Side-chain replacements in a minibinder against a Hymenobacter DUF2384 domain-containing protein

Target sequence: MTPYAFVDVLGGPSVVGEPIASDLQLVDVIQRGLQRKALDHLARRSHLPLPVLAAAVDLSVRTLQRYTPAQRLRADATDRLVQLATLYAEGFDLFGEDKFRHWMESSIPALGGRKPVELINTTVGIRMLRDIIGRIEHGVFG

Starting binder, 65 residues: MLTKEELKKLLKKEFAKDYKNYPKLKKWGDETLEMFLKVAREPGDIEDVKKRMIRLHKKNLKRLQ

A model of the two together, with the target as the first chain:
Amino acid sequence: MTPYAFVDVLGGPSVVGEPIASDLQLVDVIQRGLQRKALDHLARRSHLPLPVLAAAVDLSVRTLQRYTPAQRLRADATDRLVQLATLYAEGFDLFGEDKFRHWMESSIPALGGRKPVELINTTVGIRMLRDIIGRIEHGVFG
Amino acid sequence: MLTKEELKKLLKKEFAKDYKNYPKLKKWGDETLEMFLKVAREPGDIEDVKKRMIRLHKKNLKRLQ
């Protein structure tokens, strides 16, 4: 597993625009803001409907529709986008793309019967999902 | 061609000794298998789940020892 695998989910280095080789560099990227087109790449890879993706990054659909592909998202929206893309990179690695997309829409007993897609509008929800995926990969012992 | 139920039975038998020795491994294994089977839709998926479960079981067992 490569560090910062979310970059691929967001369209690769050409879309992210800067090499990311450290967490400090990632902070700089987030503070600058990623371009709207990075969100579009996640939309295509995840198959998330635009209203769901907009809610996940705390923007309205109307606001997103006003962006040009090159306009930068605000830092807090970028931070959520990076967290969500990280979740998808991890899920794609563990399940495969089609199976992870299906898992995101499935009622999960560990979530009280809720679907993962219902939880991605909060950072706590994204963290919970990443923890579930991590426990599968690393067991309850790590 | 394995069914989901046949795979559950197979892995329960294959992992029985390890699950007796490490109850936390059993809890993890049951939960993880259920998650993989939730998204398994084609016959080839069941074989993929089997391979993934065996690999992860060995990895987690090694960590316990």
């Amino acid at each position: 597993m490569t560090p910062y695998a979310f970059v691929d989910v967001l369209g690769g280095p050409s879309v992210v625009g800067e090499p990311i080789a450290s967490d400090l560099q990632l902070v700089d990227v987030i503070q600058r803001g990623l371009q709207r087109k990075a969100l579009d790449h996640l939309a295509r890879r995840s198959h998330l409907p635009l209203p769901v993706l907009a809610a996940a990054v705390d923007l309205s659909v109307r606001t997103l529709q006003r962006y040009t592909p090159a306009q930068r998202l605000r830092a807090d929206a970028t931070d959520r986008l990076v967290q969500l893309a990280t979740l998808y990179a991890e899920g794609f690695d563990l399940f495969g793309e089609d199976k992870f997309r299906h898992w995101m829409e499935s009622s999960i007993p560990a979530l009280g019967g809720r679907k993962p897609v219902e939880l991605i509008n909060t950072t706590v929800g994204i963290r919970m999902l990443r923890d579930i995926i991590g426990r599968i990969e690393h067991g309850v012992f790590g | 061609m394995l069914t989901k139920e046949e795979l559950k039975k197979l892995l329960k038998k294959e992992f029985a000794k390890d699950y007796k020795n490490y109850p936390k491994l059993k809890k993890w294994g049951d939960e993880t298998l259920e998650m993989f089977l939730k998204v398994a839709r084609e016959p080839g998926d069941i074989e993929d789940v089997k391979k993934r479960m065996i690999r992860l079981h060995k990895k987690n067992l090694k960590r316990l020892q």

The site is largely helical, with hydrophobic target residues L94, F95, W103 and I136, charged D98, K99 and E137, and a loop carrying F141. The binder meets it with helices 2 and 3. All structures and binding effects come from computer models, and none is measured. Each step replaces binder residues in the template, the best design so far.

1. E34K/L64V improves predicted binding and becomes the template. Position 34 in helix 2 has no stable target contact with either side chain, and V64 in helix 3 packs against target F141 as leucine does. These contacts do not explain the gain. Elsewhere, amid other shifts, binder D48 gains a salt bridge to target K99 and binder R41 a hydrogen bond to target H102.

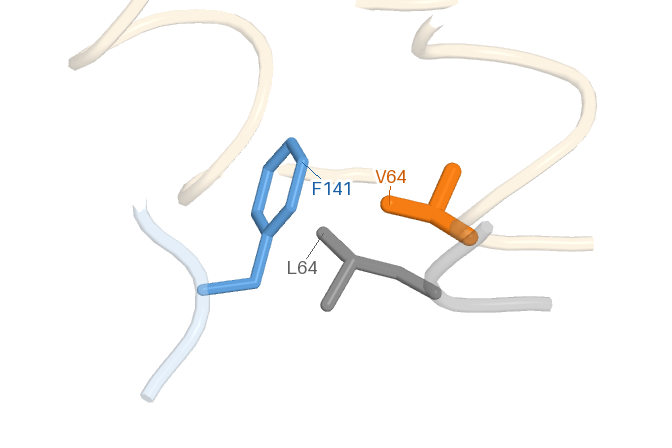
L64V beside target F141, with the old side chain gray, the new one orange and target residues blue. Each close-up shows one of several predicted models, with close polar atoms joined by dashes; the text goes by what most predictions agree on, which may be fewer bonds.

2. D45Y/R52M scores far below the template, with no reliable binding arrangement. In the template's helix 3, D45 forms a salt bridge with target K99, while R52 hydrogen-bonds to the backbone of target D93 and L94. Tyrosine lacks the charge and methionine the hydrogen-bond donors, so either loss could be responsible.

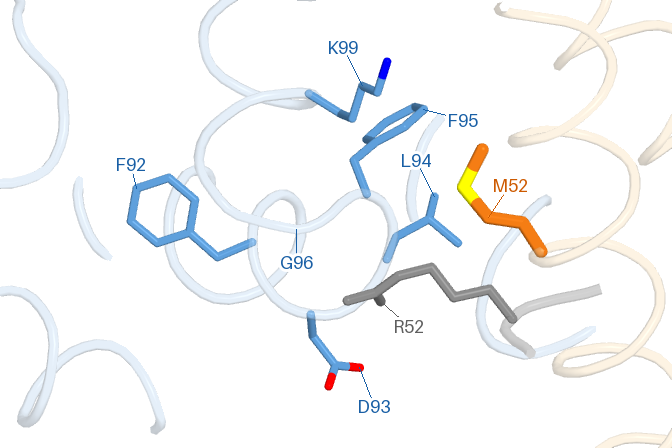
R52M with target F92 to G96 and K99.

3. With L25F/K59R, predicted affinity decreases. F25 in helix 2 rests against target F141, which leucine only grazes. R59 in helix 3 keeps the salt bridge to target E137 and bonds to its backbone, but gives up lysine's hydrogen bond to target H138. The added contacts bring no net benefit, and the cost cannot be assigned to either replacement.

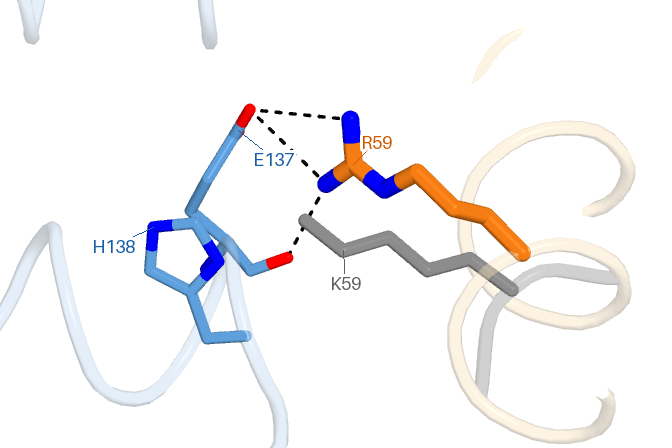
K59R with target E137 and H138.

4. D48R is computed to be strongly unfavorable, and the binder cannot be placed with confidence. Aspartate at this helix 3 position pairs with target K99. Arginine removes that attraction and probably sets a bulky positive group against the lysine.

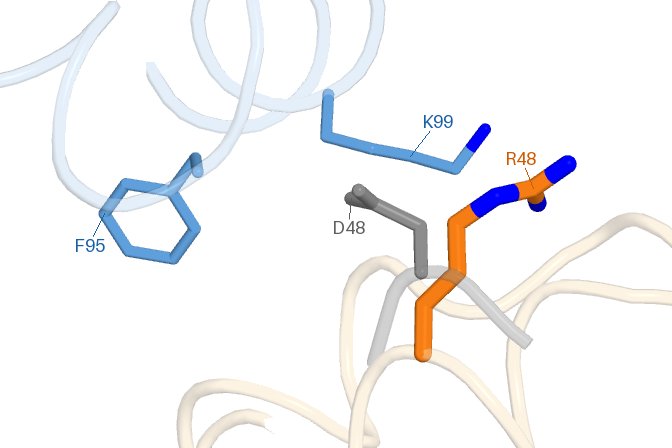
D48R with target F95 and K99.

5. R41Q/R52F ranks far worse and yields no dependable model of the complex. In the template, loop residue R41 packs against and hydrogen-bonds to target H102. Glutamine is shorter and may not reach it, while phenylalanine cannot reproduce the hydrogen bonds from R52 to the target backbone.

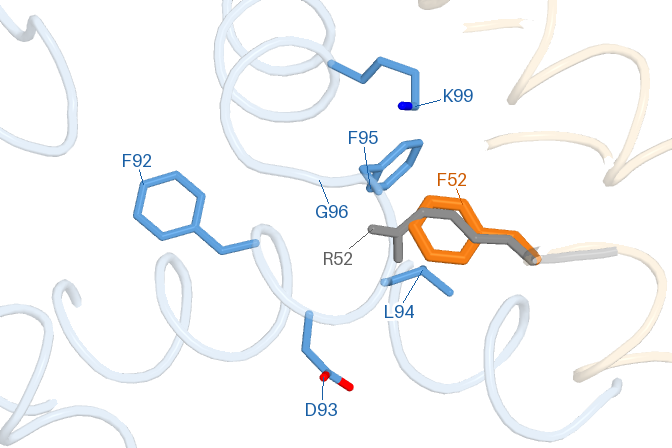
R52F, laid onto the template's pose, with target F92 to G96 and K99.

6. Predicted binding is greatly reduced by E42I/D48E, which leaves the binder's placement uncertain. Loop residue E42 only brushes target D98, whereas D48 bridges to target K99. Glutamate preserves the charge but adds a methylene, so the bridge may be sensitive to length. Isoleucine in the loop could also be at fault.

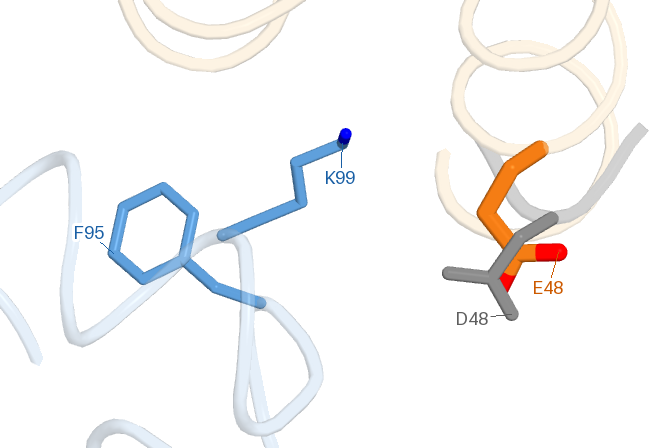
D48E with target F95 and K99.

7. E42K/V64L increases predicted affinity and is carried forward. K42 lies against target D98 and forms a salt bridge, turning a like-charged pair into a complementary one. Position 64 regains its original leucine and still packs against target F141. The new bridge is a plausible source of the gain, although it is not tested alone.

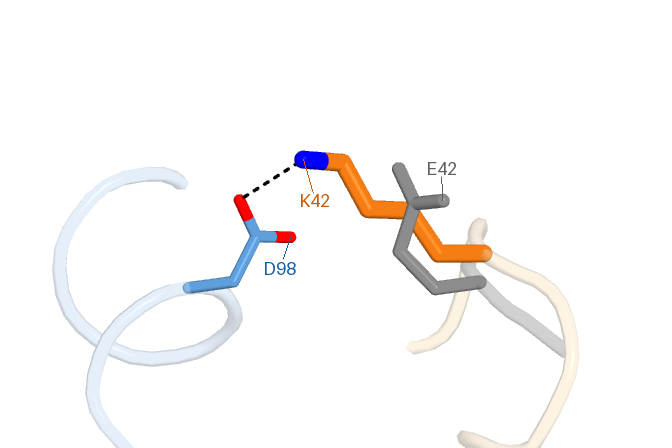
E42K with target D98.

8. M35S/R52K scores below the template. M35 in helix 2 nestles among target F95, W103 and I136, and the small, polar serine makes only glancing contact with F95 and I136. K52 keeps backbone hydrogen bonds to target L94 and F95, but loses the bond to D93 and arginine's packing. Both losses may contribute.

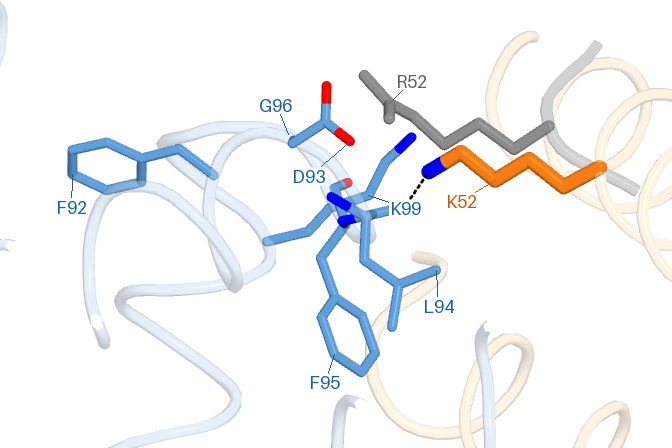
R52K with target F92 to G96 and K99.

9. T32V is computed to be favorable and joins the template. Threonine in helix 2 scarcely reaches target I136, whereas valine packs against it. Exchanging a hydroxyl for a methyl keeps the shape and probably suits this nonpolar neighbor better. Binder R55 and N60 also gain hydrogen bonds to the backbone of target D93 and E137, respectively.

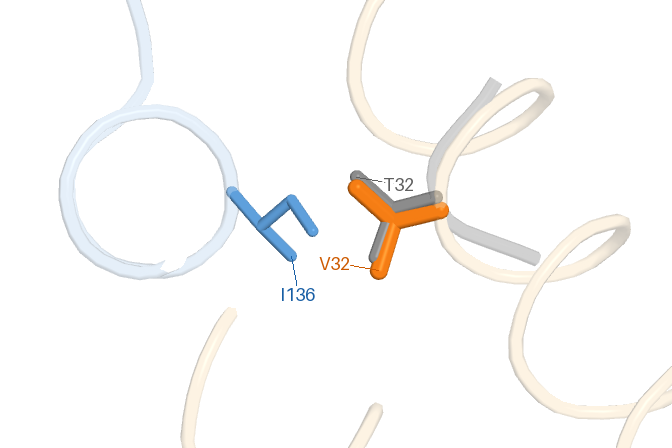
T32V with target I136.

10. K24E/I54D leaves predicted binding essentially unchanged, and the template stays. E24 in helix 2 loses most of lysine's contact with target F141, suggesting that this contact matters little. Position 54 in helix 3 has no persistent target contact before or after.

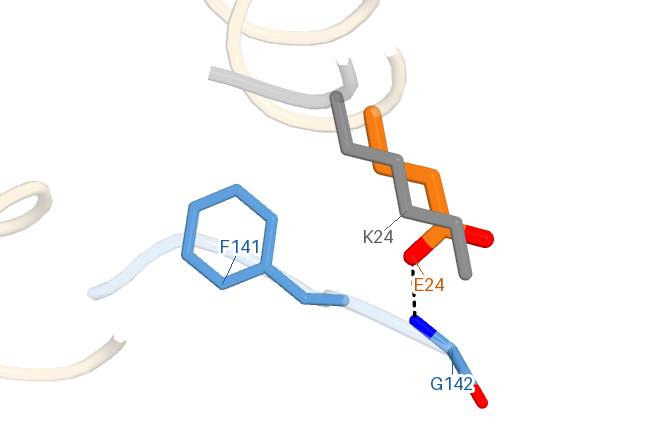
K24E with target F141 and G142.

11. Under R52K/L64V, predicted affinity decreases sharply. K52 packs against target L94 and F95 but hydrogen-bonds only to the L94 backbone, losing D93 and F95. V64 still meets target F141. Since valine is tolerated there in step 1, the likelier cause is that lysine's amine cannot span the backbone as arginine's broad guanidinium does.

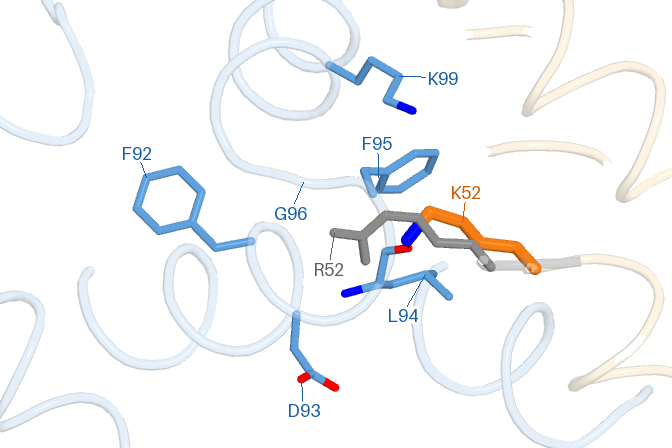
R52K with target F92 to G96 and K99.

12. R52P/L64F ranks far worse than the template. Neither new residue holds a lasting target contact, so both the backbone bonds at position 52 and the packing of position 64 against target F141 disappear. Proline may also distort helix 3.

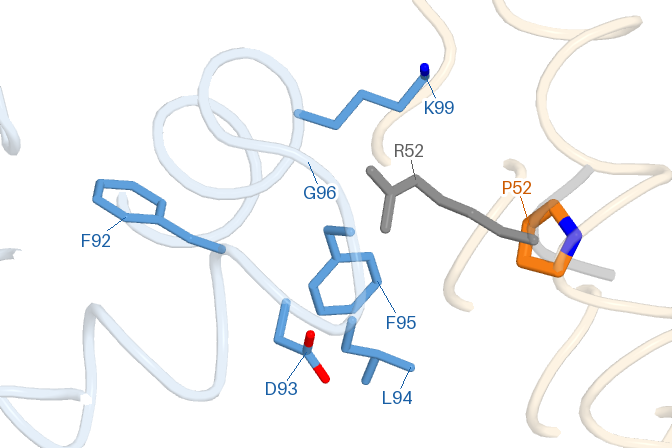
R52P with target F92 to G96 and K99.

13. N60Q scores about level with the template and is not adopted. N60 in helix 3 hydrogen-bonds to the backbone of target E137 and packs against H138 and F141. The longer glutamine keeps that bond and trades the packing for a backbone bond to target G139, apparently an even exchange.

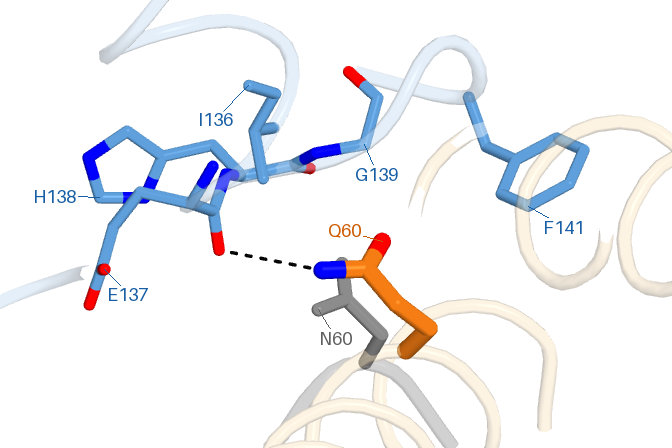
N60Q with target I136 to G139 and F141.

14. Predicted binding is greatly reduced with K24Q/N60D. Q24 loses contact with target F141. D60 no longer bonds to the target E137 backbone and only skims H138 and G139. Aspartate lacks the amide donor shared by asparagine and glutamine, and brings negative charge near E137. Given the tolerance of position 24 in step 10, N60D is the more probable cause.

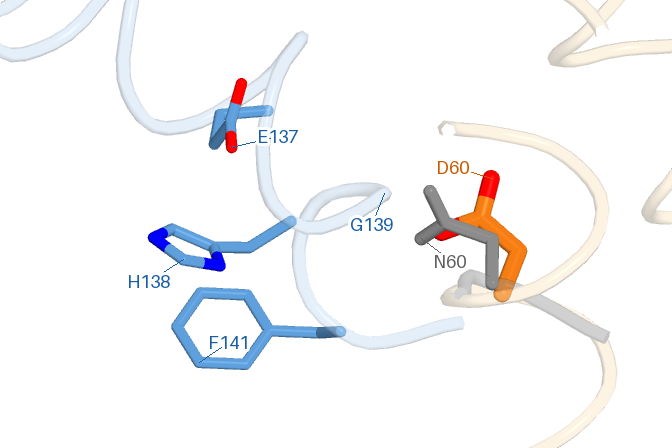
N60D with target E137 to G139 and F141.

15. K24E alone has no appreciable effect on predicted affinity, and the template is retained. Glutamate makes no stable target contact, so lysine's packing against target F141 appears dispensable.

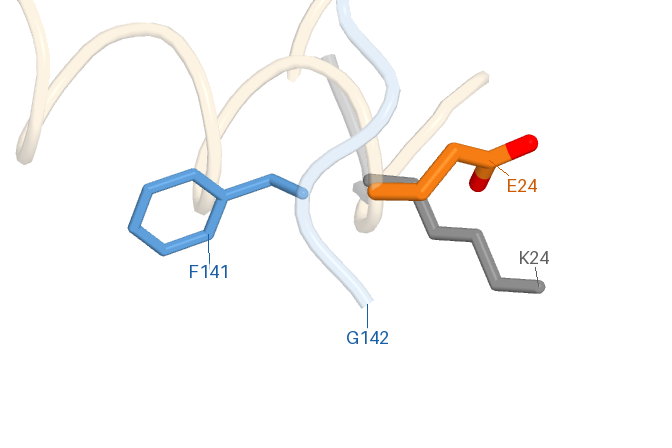
K24E with target F141 and G142.

16. V32S/V39M is computed to be highly unfavorable, with no trustworthy bound arrangement. Serine puts a small polar group where V32 packs against target I136. V39 in helix 2 sits among target F95, K99, H102 and W103, where the longer methionine may not fit. The effects cannot be separated.

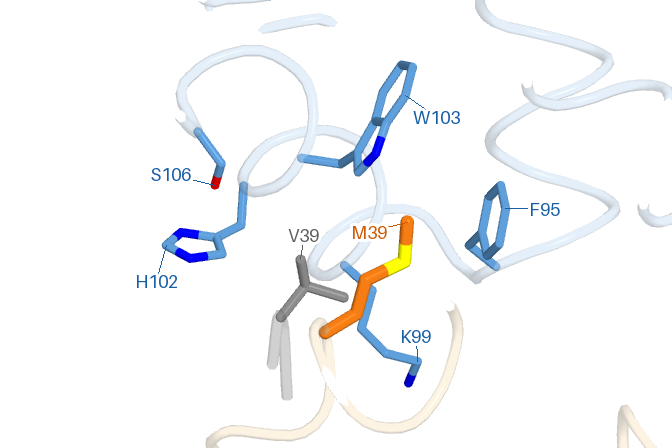
V39M with target F95, K99, H102, W103 and S106.

17. D48S scores far below the template. Serine still hydrogen-bonds to target K99, but the salt bridge is gone. Together with step 4, this suggests that the position needs a negative charge and that polarity alone is insufficient.

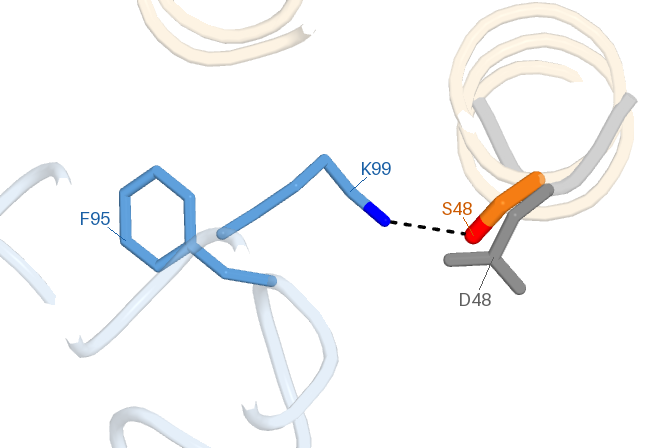
D48S with target F95 and K99.

The best design is the template from step 9, carrying T32V/E34K/E42K. It ranks far better than the start and has a confidently predicted interface.

Final binder: MLTKEELKKLLKKEFAKDYKNYPKLKKWGDEVLKMFLKVARKPGDIEDVKKRMIRLHKKNLKRLQ

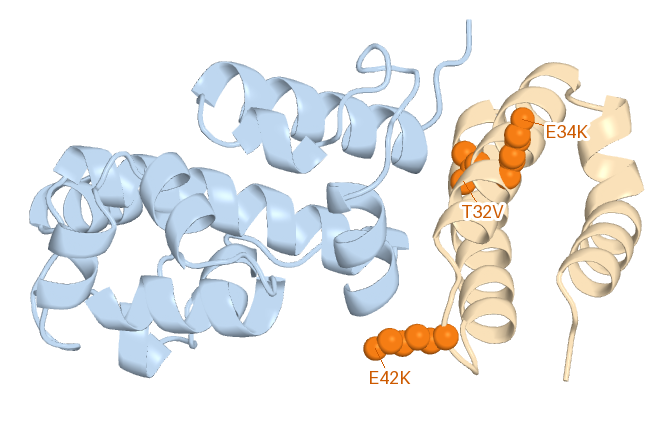
The final complex, with the target pale blue, the binder pale orange and side chains that differ from the start as orange spheres.

The predictions favor a nonpolar face on binder helix 2, with V32 against target I136, and M35, F36 and V39 around target F95. Around it they favor complementary charges: binder D45 and D48 toward target K99, K42 toward target D98, and K59 toward target E137. Aspartate at 48 has particularly direct support, since arginine and serine each sharply reduce predicted binding on their own.

The models also favor hydrogen-bond donors facing the target backbone: arginine at binder position 52 for target D93 to F95, and asparagine or glutamine at 60 for target E137. Every design lacking R52 ranks worse, although each carries a second replacement. Leucine or valine at 64 serves against target F141, and position 24 tolerates charge reversal. With the caution that they are tested only in pairs, the changes to avoid include serine at 32 or 35, larger side chains at 25, 39, 48 or 64, and aspartate at 60.